# Nanobody variants against nicotinate-nucleotide adenylyltransferase

The target is nicotinate-nucleotide adenylyltransferase from Arenibacter.

Target sequence: MKKSFILIALMGFISIGFSQTNGNKEDNHDEHSNAFELEGVTISPISNLVYHNMVSNEATPEFVQNLQKEVANYDVTEDPNFDGNYDDYKVIFSQTNGRIIATYDAEGKVLSTIEKFKNVTPPNSVRDEIYKQYPDWIIQKDIYRVTYFKDKGVNKTYQVQVQNGNSKKNLRVDYTGEIH

Starting nanobody, numbered sequentially rather than by an antibody scheme: DVQLVESGGGLVQPGGSLRLSCAASGFTFSIATMGWFRQAPGKEREFIGAITWVFNKTYYAISERGRFTISRDNSKNTLYLQMNSLRPEDTAVYYCAADENVEGGYDDALAYQYWGQGTLVTVSS

The two are predicted to dock like this:
Amino acid sequence: MKKSFILIALMGFISIGFSQTNGNKEDNHDEHSNAFELEGVTISPISNLVYHNMVSNEATPEFVQNLQKEVANYDVTEDPNFDGNYDDYKVIFSQTNGRIIATYDAEGKVLSTIEKFKNVTPPNSVRDEIYKQYPDWIIQKDIYRVTYFKDKGVNKTYQVQVQNGNSKKNLRVDYTGEIH
Amino acid sequence: DVQLVESGGGLVQPGGSLRLSCAASGFTFSIATMGWFRQAPGKEREFIGAITWVFNKTYYAISERGRFTISRDNSKNTLYLQMNSLRPEDTAVYYCAADENVEGGYDDALAYQYWGQGTLVTVSS
Repeated sequence: MKKSFILIALMGFISIGFSQTNGNKEDNHDEHSNAFELEGVTISPISNLVYHNMVSNEATPEFVQNLQKEVANYDVTEDPNFDGNYDDYKVIFSQTNGRIIATYDAEGKVLSTIEKFKNVTPPNSVRDEIYKQYPDWIIQKDIYRVTYFKDKGVNKTYQVQVQNGNSKKNLRVDYTGEIH
Repeated sequence: DVQLVESGGGLVQPGGSLRLSCAASGFTFSIATMGWFRQAPGKEREFIGAITWVFNKTYYAISERGRFTISRDNSKNTLYLQMNSLRPEDTAVYYCAADENVEGGYDDALAYQYWGQGTLVTVSS
């Protein structure tokens, strides 16, 4: 799993946060008491459990869950370039088939995320609703999107391309199966 | 609510020029990748070009061969499509598209979350 380096958008951030990356491997340090037992996982005083619980979905592939865990575990306050003087800090997390743009406040709390995952295979509730309305069509590919806002909650949707012969349609389906 | 509103379509003679605009709201325009698509009657939606938010890099469908230019004005939250040397086969509904999280595949309509309602361009004598 690889983390992308963060770009500060020069094209009009209202709040210019210096993007920070965890470009190195995490390590087990004696600086944090009791972190010794958690090999490969740093117990950070910054907890984004609310974010993690809201976006978590056991039915998604491991790559989705892993990238969301990286967002939840990232400690923006530990970056050498962190100075705490900006209203927010944007961090891009990227891997094959998945990308999350996460916005953190100066205390390291996740304020929002915009998440996009390709080829996750929609759950049965979504597939069943598509089949009901498009019975002769075949699902070709999908994109799973999650948006999280600390004060508004989470939205989870699927964009699904269906095909019948030479015809293609792109559908938007929420996680309950309602097609929009 | 996100809105993309295309304008500037209309009737134009072959060889003429037209400039389309797409006014955007409800998302952070300055960090979005923006694209133009078109759809002629009875045909599938066709990619024209896109402009990324990082360094404003542009990508064009090979079929355009330099007749179309995409630009953006972040101060007005507006995307533009300048079309020159128009031909009857350019007749279509032109759509603006946007996504805050595009990671390649700029020519794939599925990659874009937000779409406008389209503006009709008719090229005819």

Every structure here is predicted, and every judgment about binding is computed from those structures rather than measured.

## D108W

Replacing Asp108 in the nanobody's CDR3 loop with tryptophan gives a variant that ranks far lower than the starting design. The aspartate forms a salt bridge with target Lys141, which a bulky, neutral indole cannot do. That loss may be the cause, but the variant's modelled position is too uncertain to tell. Asp108 stays.

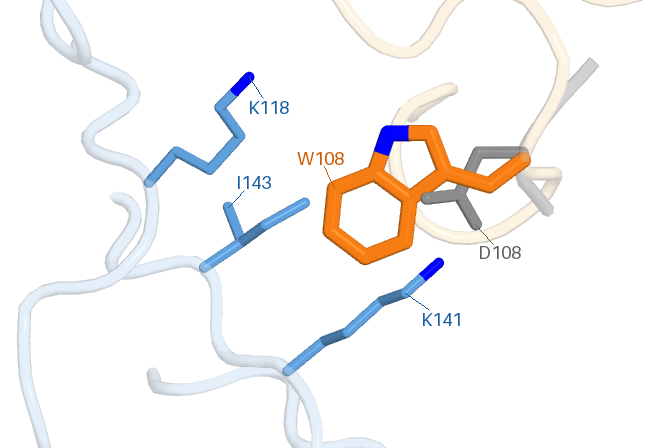
D108W, with the old side chain in gray, the new one in orange, and target Lys118, Lys141 and Ile143 in blue. The close-ups each come from a single predicted structure, whose polar contacts are dashed; only those that persist from model to model count as bonds in the text.

## E103Y

The CDR3 mutation E103Y ranks higher than the starting design. Glu103 only rests against target Arg99. Tyrosine lies against Gly98, Arg99 and Lys118, hydrogen-bonds to the target backbone at Asn97 and Gly98, and bonds to Lys118 through its own backbone. A flat ring tipped with a hydroxyl appears to suit this stretch of strand and loop. This becomes the best design so far.

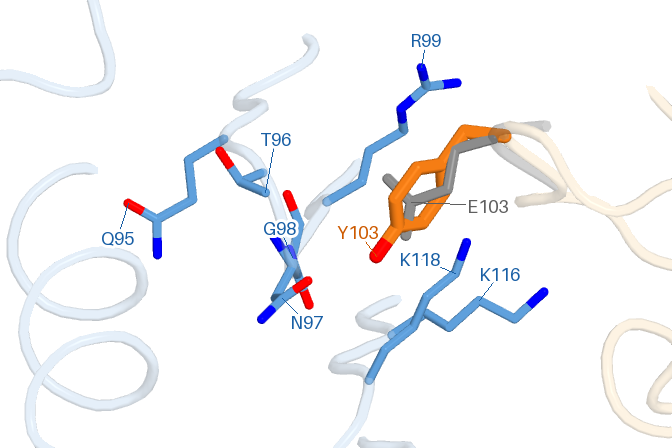
E103Y beside target Asn97, Gly98, Arg99 and Lys118.

## L110T

With threonine in place of CDR3 Leu110, the design ranks far lower than the best design so far. Leucine nestles among target Lys141, Ile143, Gln159 and Asn170. The shorter, more polar threonine probably covers this patch poorly, although no reliable placement of the variant emerges to confirm it. Leucine is retained.

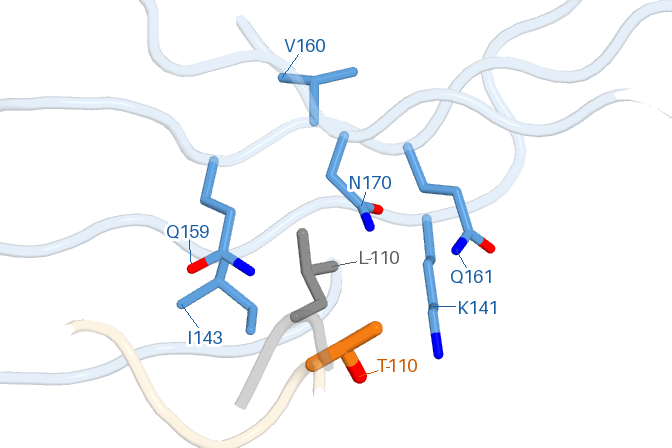
L110T among target Lys141, Ile143, Gln159 and Asn170.

## V102L

Adding V102L in CDR3 to the E103Y design makes it rank far higher. Val102 only grazes target Arg99 and Lys116, whereas the backbone of Leu102 hydrogen-bonds to Arg99. The nanobody's Tyr103 also rearranges, meeting target Asn97 more closely and trading its bond to the Gly98 backbone for bonds to the backbones of Arg99 and Lys116. Leucine may therefore help mainly by seating the loop. The best design so far now carries V102L/E103Y.

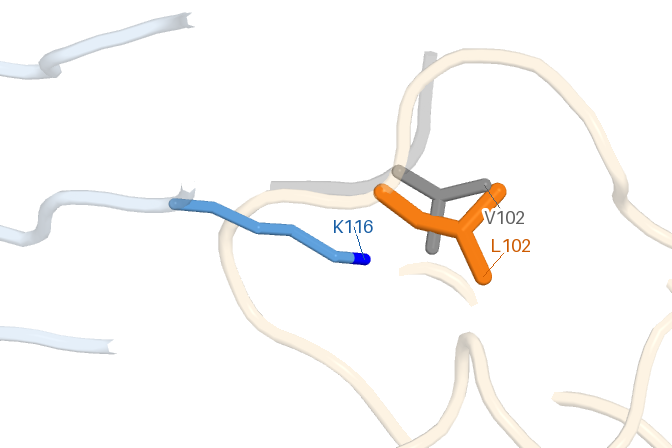
V102L near target Lys116.

## L110D

Aspartate at CDR3 position 110 ranks far lower than the best design so far and is discarded. It gains a salt bridge with target Lys141 and hydrogen bonds to Gln161 and Asn170, but gives up leucine's packing against Ile143, Gln159, Gln161 and Asn170. The nanobody's Tyr103 and Ala111 lose contacts too. Together with L110T, this suggests that nonpolar bulk matters here, even among mostly polar neighbors.

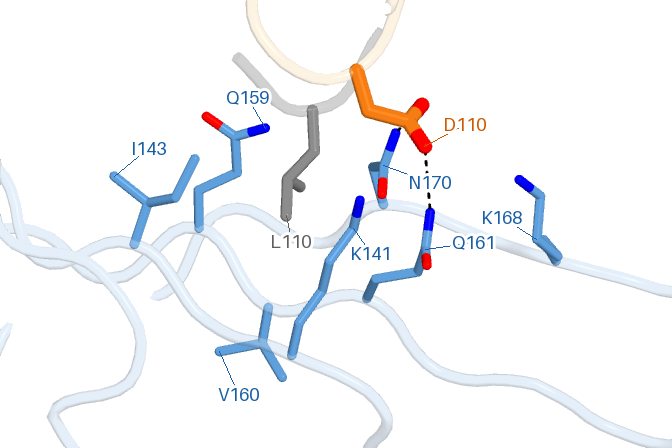
L110D with target Lys141, Ile143, Gln159, Gln161 and Asn170.

## N101V

Changing CDR3 Asn101 to valine sends the design far lower in the ranking, so asparagine stays. Its amide hydrogen-bonds to the target backbone at Arg99 and Ile114, and to the Arg99 side chain. Valine touches target Ile101, Ile114 and Lys116 but has no polar group to replace those bonds. The nanobody's Tyr103 also loses contacts with target Asn97 and Gly98, as though an anchor for the loop has gone.

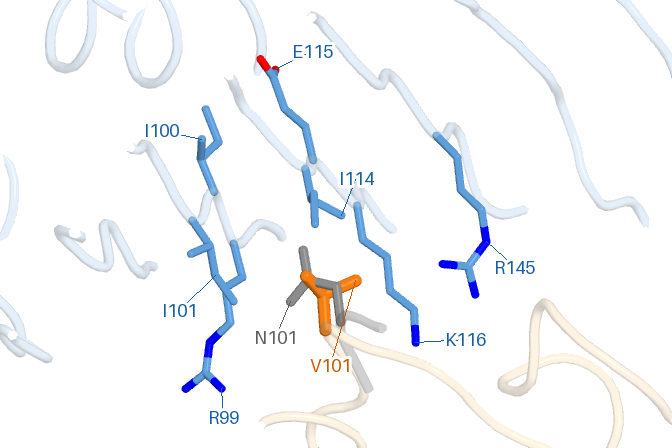
N101V facing target Arg99, Ile101, Ile114 and Lys116.

## L102D

The CDR3 variant L102D ranks lower than the best design so far and is dropped. The backbone hydrogen bond to target Arg99 survives, but the nanobody's Tyr103 loses its bonds to the target backbone at Arg99 and Lys116. Those bonds arrived with leucine, which supports the idea that position 102 acts through its neighbor.

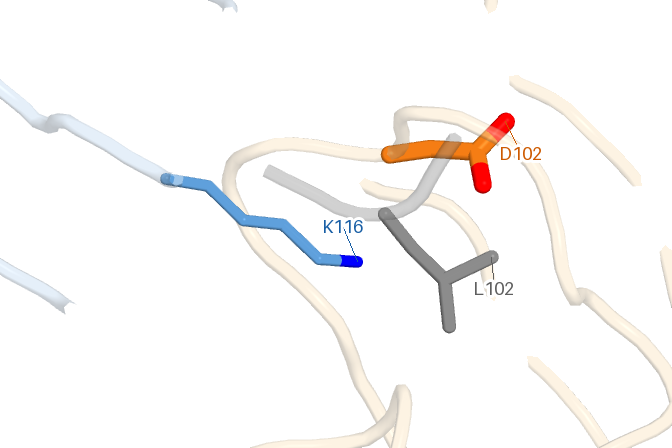
L102D near target Lys116.

## Y103I

Isoleucine in place of CDR3 Tyr103 ranks far lower than the best design so far. It still touches target Asn97, Gly98, Lys116 and Lys118, but all of tyrosine's hydrogen bonds disappear, as does the backbone bond from nanobody Leu110 to target Gln159. Hydrophobic contact alone seems insufficient, and tyrosine is kept.

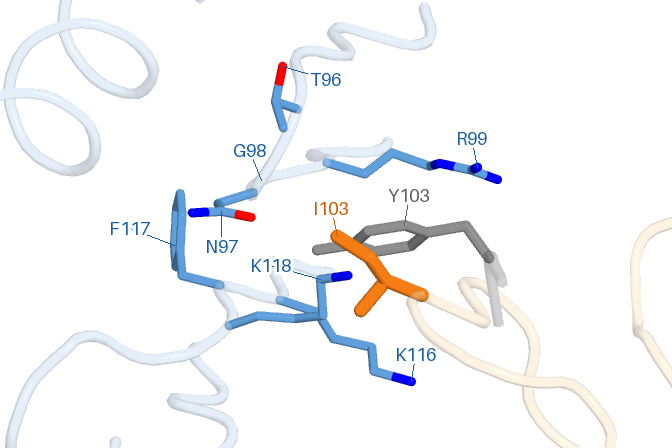
Y103I alongside target Asn97, Gly98, Arg99, Lys116 and Lys118.

## Y103V

Valine at the same position ranks far lower than tyrosine and is set aside. Its complex cannot be modelled with confidence, so the new contacts are unknown. Valine lacks both the ring that spreads over target Asn97 to Arg99 and the hydroxyl that reaches their backbone, which plausibly explains the result.

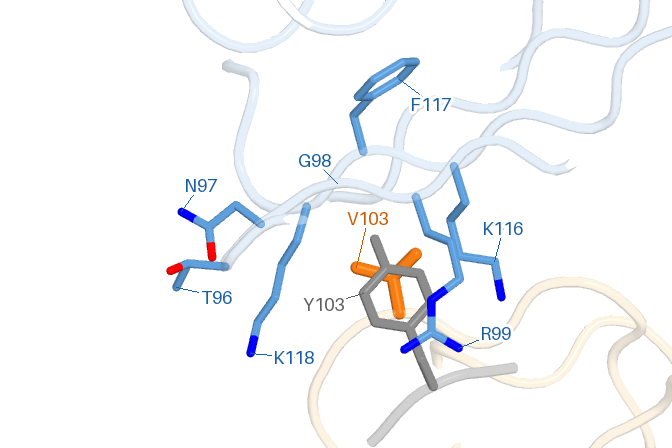
Y103V with target Asn97, Gly98, Arg99, Lys116 and Lys118.

## Q113D

Late in CDR3, Q113D ranks far lower than the best design so far. Gln113 leans on target Arg145 and hydrogen-bonds through its backbone to Arg172. Aspartate keeps the Arg145 contact and exchanges that bond for a salt bridge with Arg172. Meanwhile, nanobody Tyr103 loses bonds to target Arg99 and Lys116, and nanobody Leu110 loses its bond to target Gln159. The new charge pair apparently cannot offset these losses, and glutamine remains.

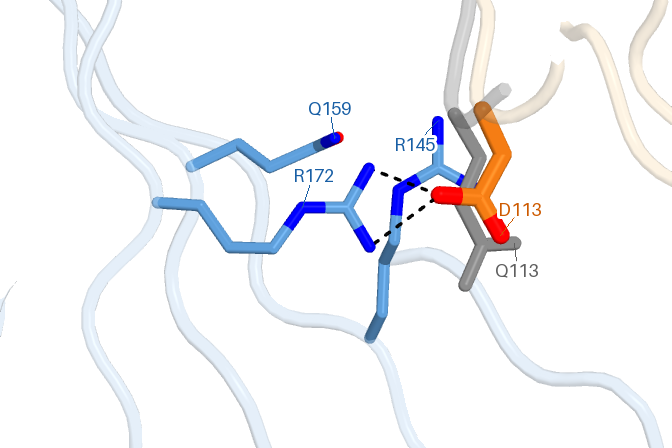
Q113D beside target Arg145, Gln159 and Arg172.

## Y112L

When CDR3 Tyr112 becomes leucine, the variant ranks far lower and is not kept. Both side chains make only glancing contact near target Arg145 and Gln159. Yet with leucine, nanobody Tyr103 loses hydrogen bonds to target Arg99, Lys116 and Lys118. The ring at position 112 may support the loop's shape despite doing little at the interface itself.

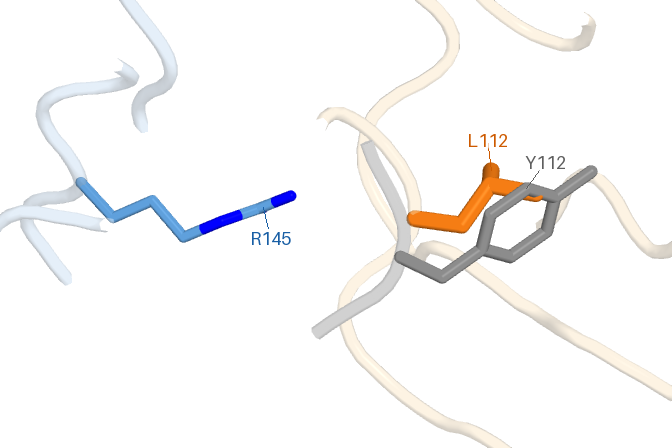
Y112L near target Arg145.

## N101Y

Tyrosine at CDR3 position 101 ranks far lower than asparagine, which stays. The ring meets target Ile101 and Ile114 but reproduces none of the amide's hydrogen bonds. Nanobody Glu100 gains a backbone bond to target Lys116, while nanobody Tyr103 again loses contacts with target Asn97 and Gly98. Being able to hydrogen-bond seems of little use here without asparagine's size and geometry.

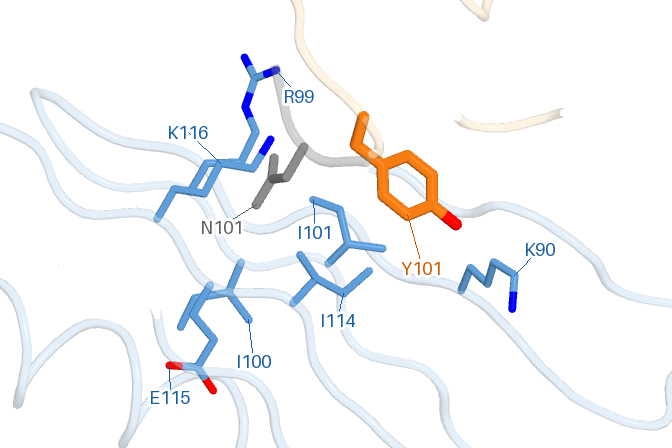
N101Y among target Arg99, Ile101, Ile114 and Lys116.

## D108E

Lengthening CDR3 Asp108 to glutamate leaves the ranking about the same. Either carboxylate forms the salt bridge with target Lys141, so charge appears to matter more than exact reach. The best design so far keeps aspartate.

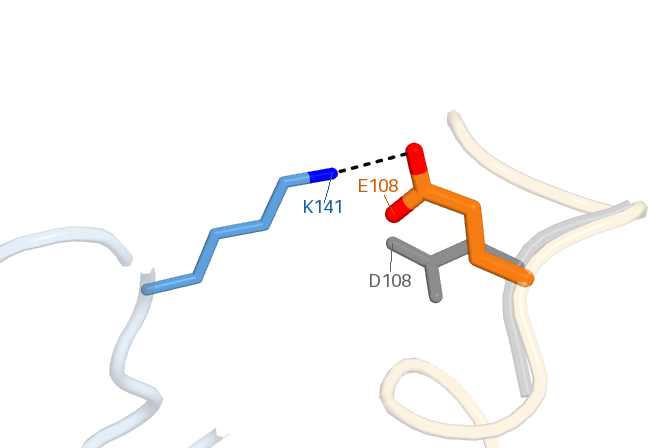
D108E opposite target Lys141.

## N101W

The CDR3 mutation N101W ranks far lower than the best design so far and is discarded. Tryptophan lies against target Lys90 and Ile101, and nanobody Leu110 picks up contact with target Asp142. However, asparagine's hydrogen bonds vanish, and nanobody Tyr103 loses contacts with target Asn97 and Gly98. As with valine and tyrosine, packing seems a poor substitute for the amide.

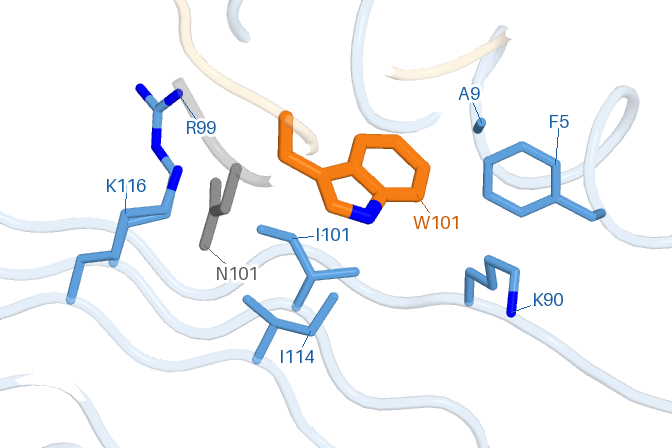
N101W with target Lys90, Arg99, Ile101 and Ile114.

## Q113W

Tryptophan at CDR3 position 113 ranks roughly level with the best design so far. It preserves glutamine's contact with target Arg145 and the backbone bond to Arg172, and adds packing against Thr157, Gln159 and Arg172. The contacts do not explain why the larger footprint brings no gain. Gln113 is retained.

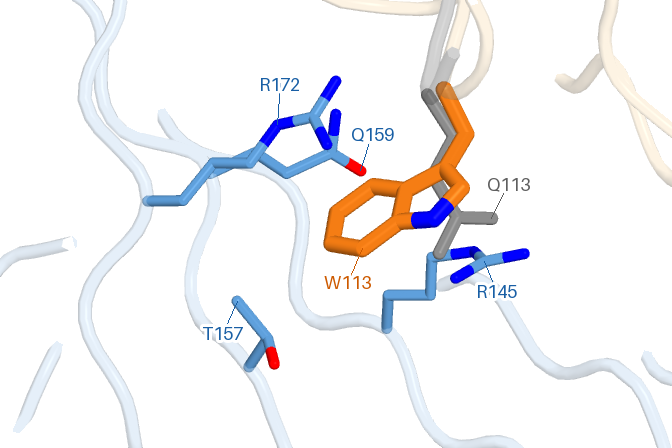
Q113W beside target Arg145, Thr157, Gln159 and Arg172.

## A111E

With glutamate replacing CDR3 Ala111, the variant ranks higher than the best design so far. Alanine hydrogen-bonds to target Lys116 and Arg145 through its backbone. Glutamate keeps those bonds and adds salt bridges with Lys116 and Lys118, while nanobody Tyr103 regains its bond to the target's Gly98 backbone. The charge probably helps because it complements the lysines without disturbing existing bonds. A111E is carried forward.

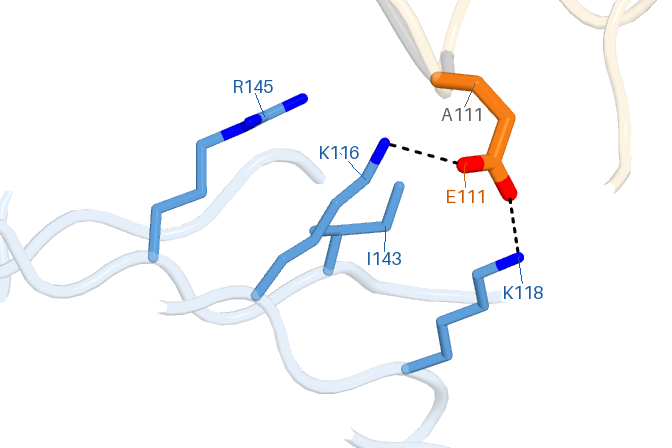
A111E with target Lys116, Lys118, Ile143 and Arg145.

## G104Y

Built on V102L/E103Y/A111E, the CDR3 mutation G104Y ranks lower and is not kept. Glycine only brushes target Lys118, and tyrosine makes fuller contact with it. In exchange, nanobody Tyr103 loses its bond to the target's Asn97 backbone and its packing against Asn97 and Gly98. Glycine's small size or flexibility may be what lets its neighbor settle.

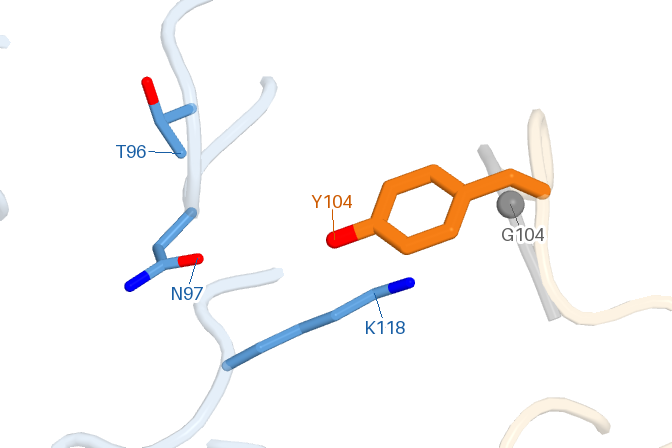
G104Y near target Thr96, Asn97 and Lys118.

## The design carrying V102L/E103Y/A111E

The best design overall is V102L/E103Y/A111E. It ranks far higher than the start, and its interface is predicted with confidence.

Final sequence: DVQLVESGGGLVQPGGSLRLSCAASGFTFSIATMGWFRQAPGKEREFIGAITWVFNKTYYAISERGRFTISRDNSKNTLYLQMNSLRPEDTAVYYCAADENLYGGYDDALEYQYWGQGTLVTVSS

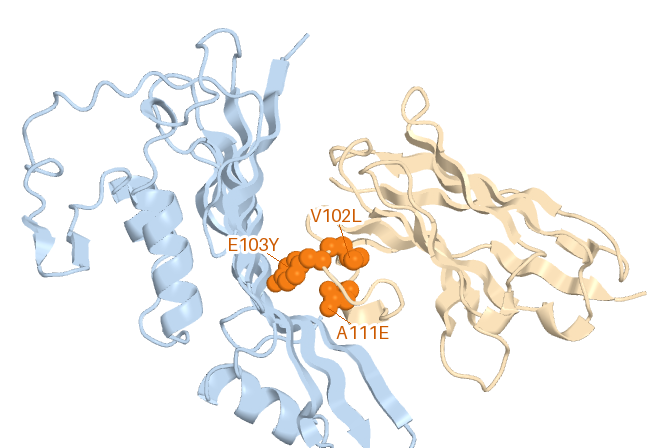
The whole final complex, with the target in pale blue, the nanobody in pale orange and the side chains that differ from the start as orange spheres.

## What this target wants from a binder

The predictions favor a CDR3 that hydrogen-bonds to the backbone of the target's strands. On the nanobody, this means asparagine at 101, whose compact amide reaches target Arg99 and Ile114, and tyrosine at 103, whose ring and hydroxyl engage target Asn97 to Arg99 and Lys116. Leucine is preferred at 110 for the patch around target Ile143. Nanobody Leu102, Gly104 and Tyr112 appear to help indirectly, by positioning the loop.

Acidic side chains are favored where they meet the target's positive charges without displacing other contacts. Nanobody Asp99 pairs with target Lys116 and Arg145, nanobody Glu111 with target Lys116 and Lys118, and either acid at 108 with target Lys141. Position 113 accepts glutamine or tryptophan against target Arg145.

The predictions disfavor valine or aromatic residues at 101, branched aliphatic residues at 103, tyrosine at 104, tryptophan at 108, small polar residues at 110, leucine at 112, and aspartate at 102 or 113. Across these variants, a new salt bridge or extra packing does not improve predicted binding when it comes at the expense of the hydrogen-bond network around nanobody Asn101 and Tyr103.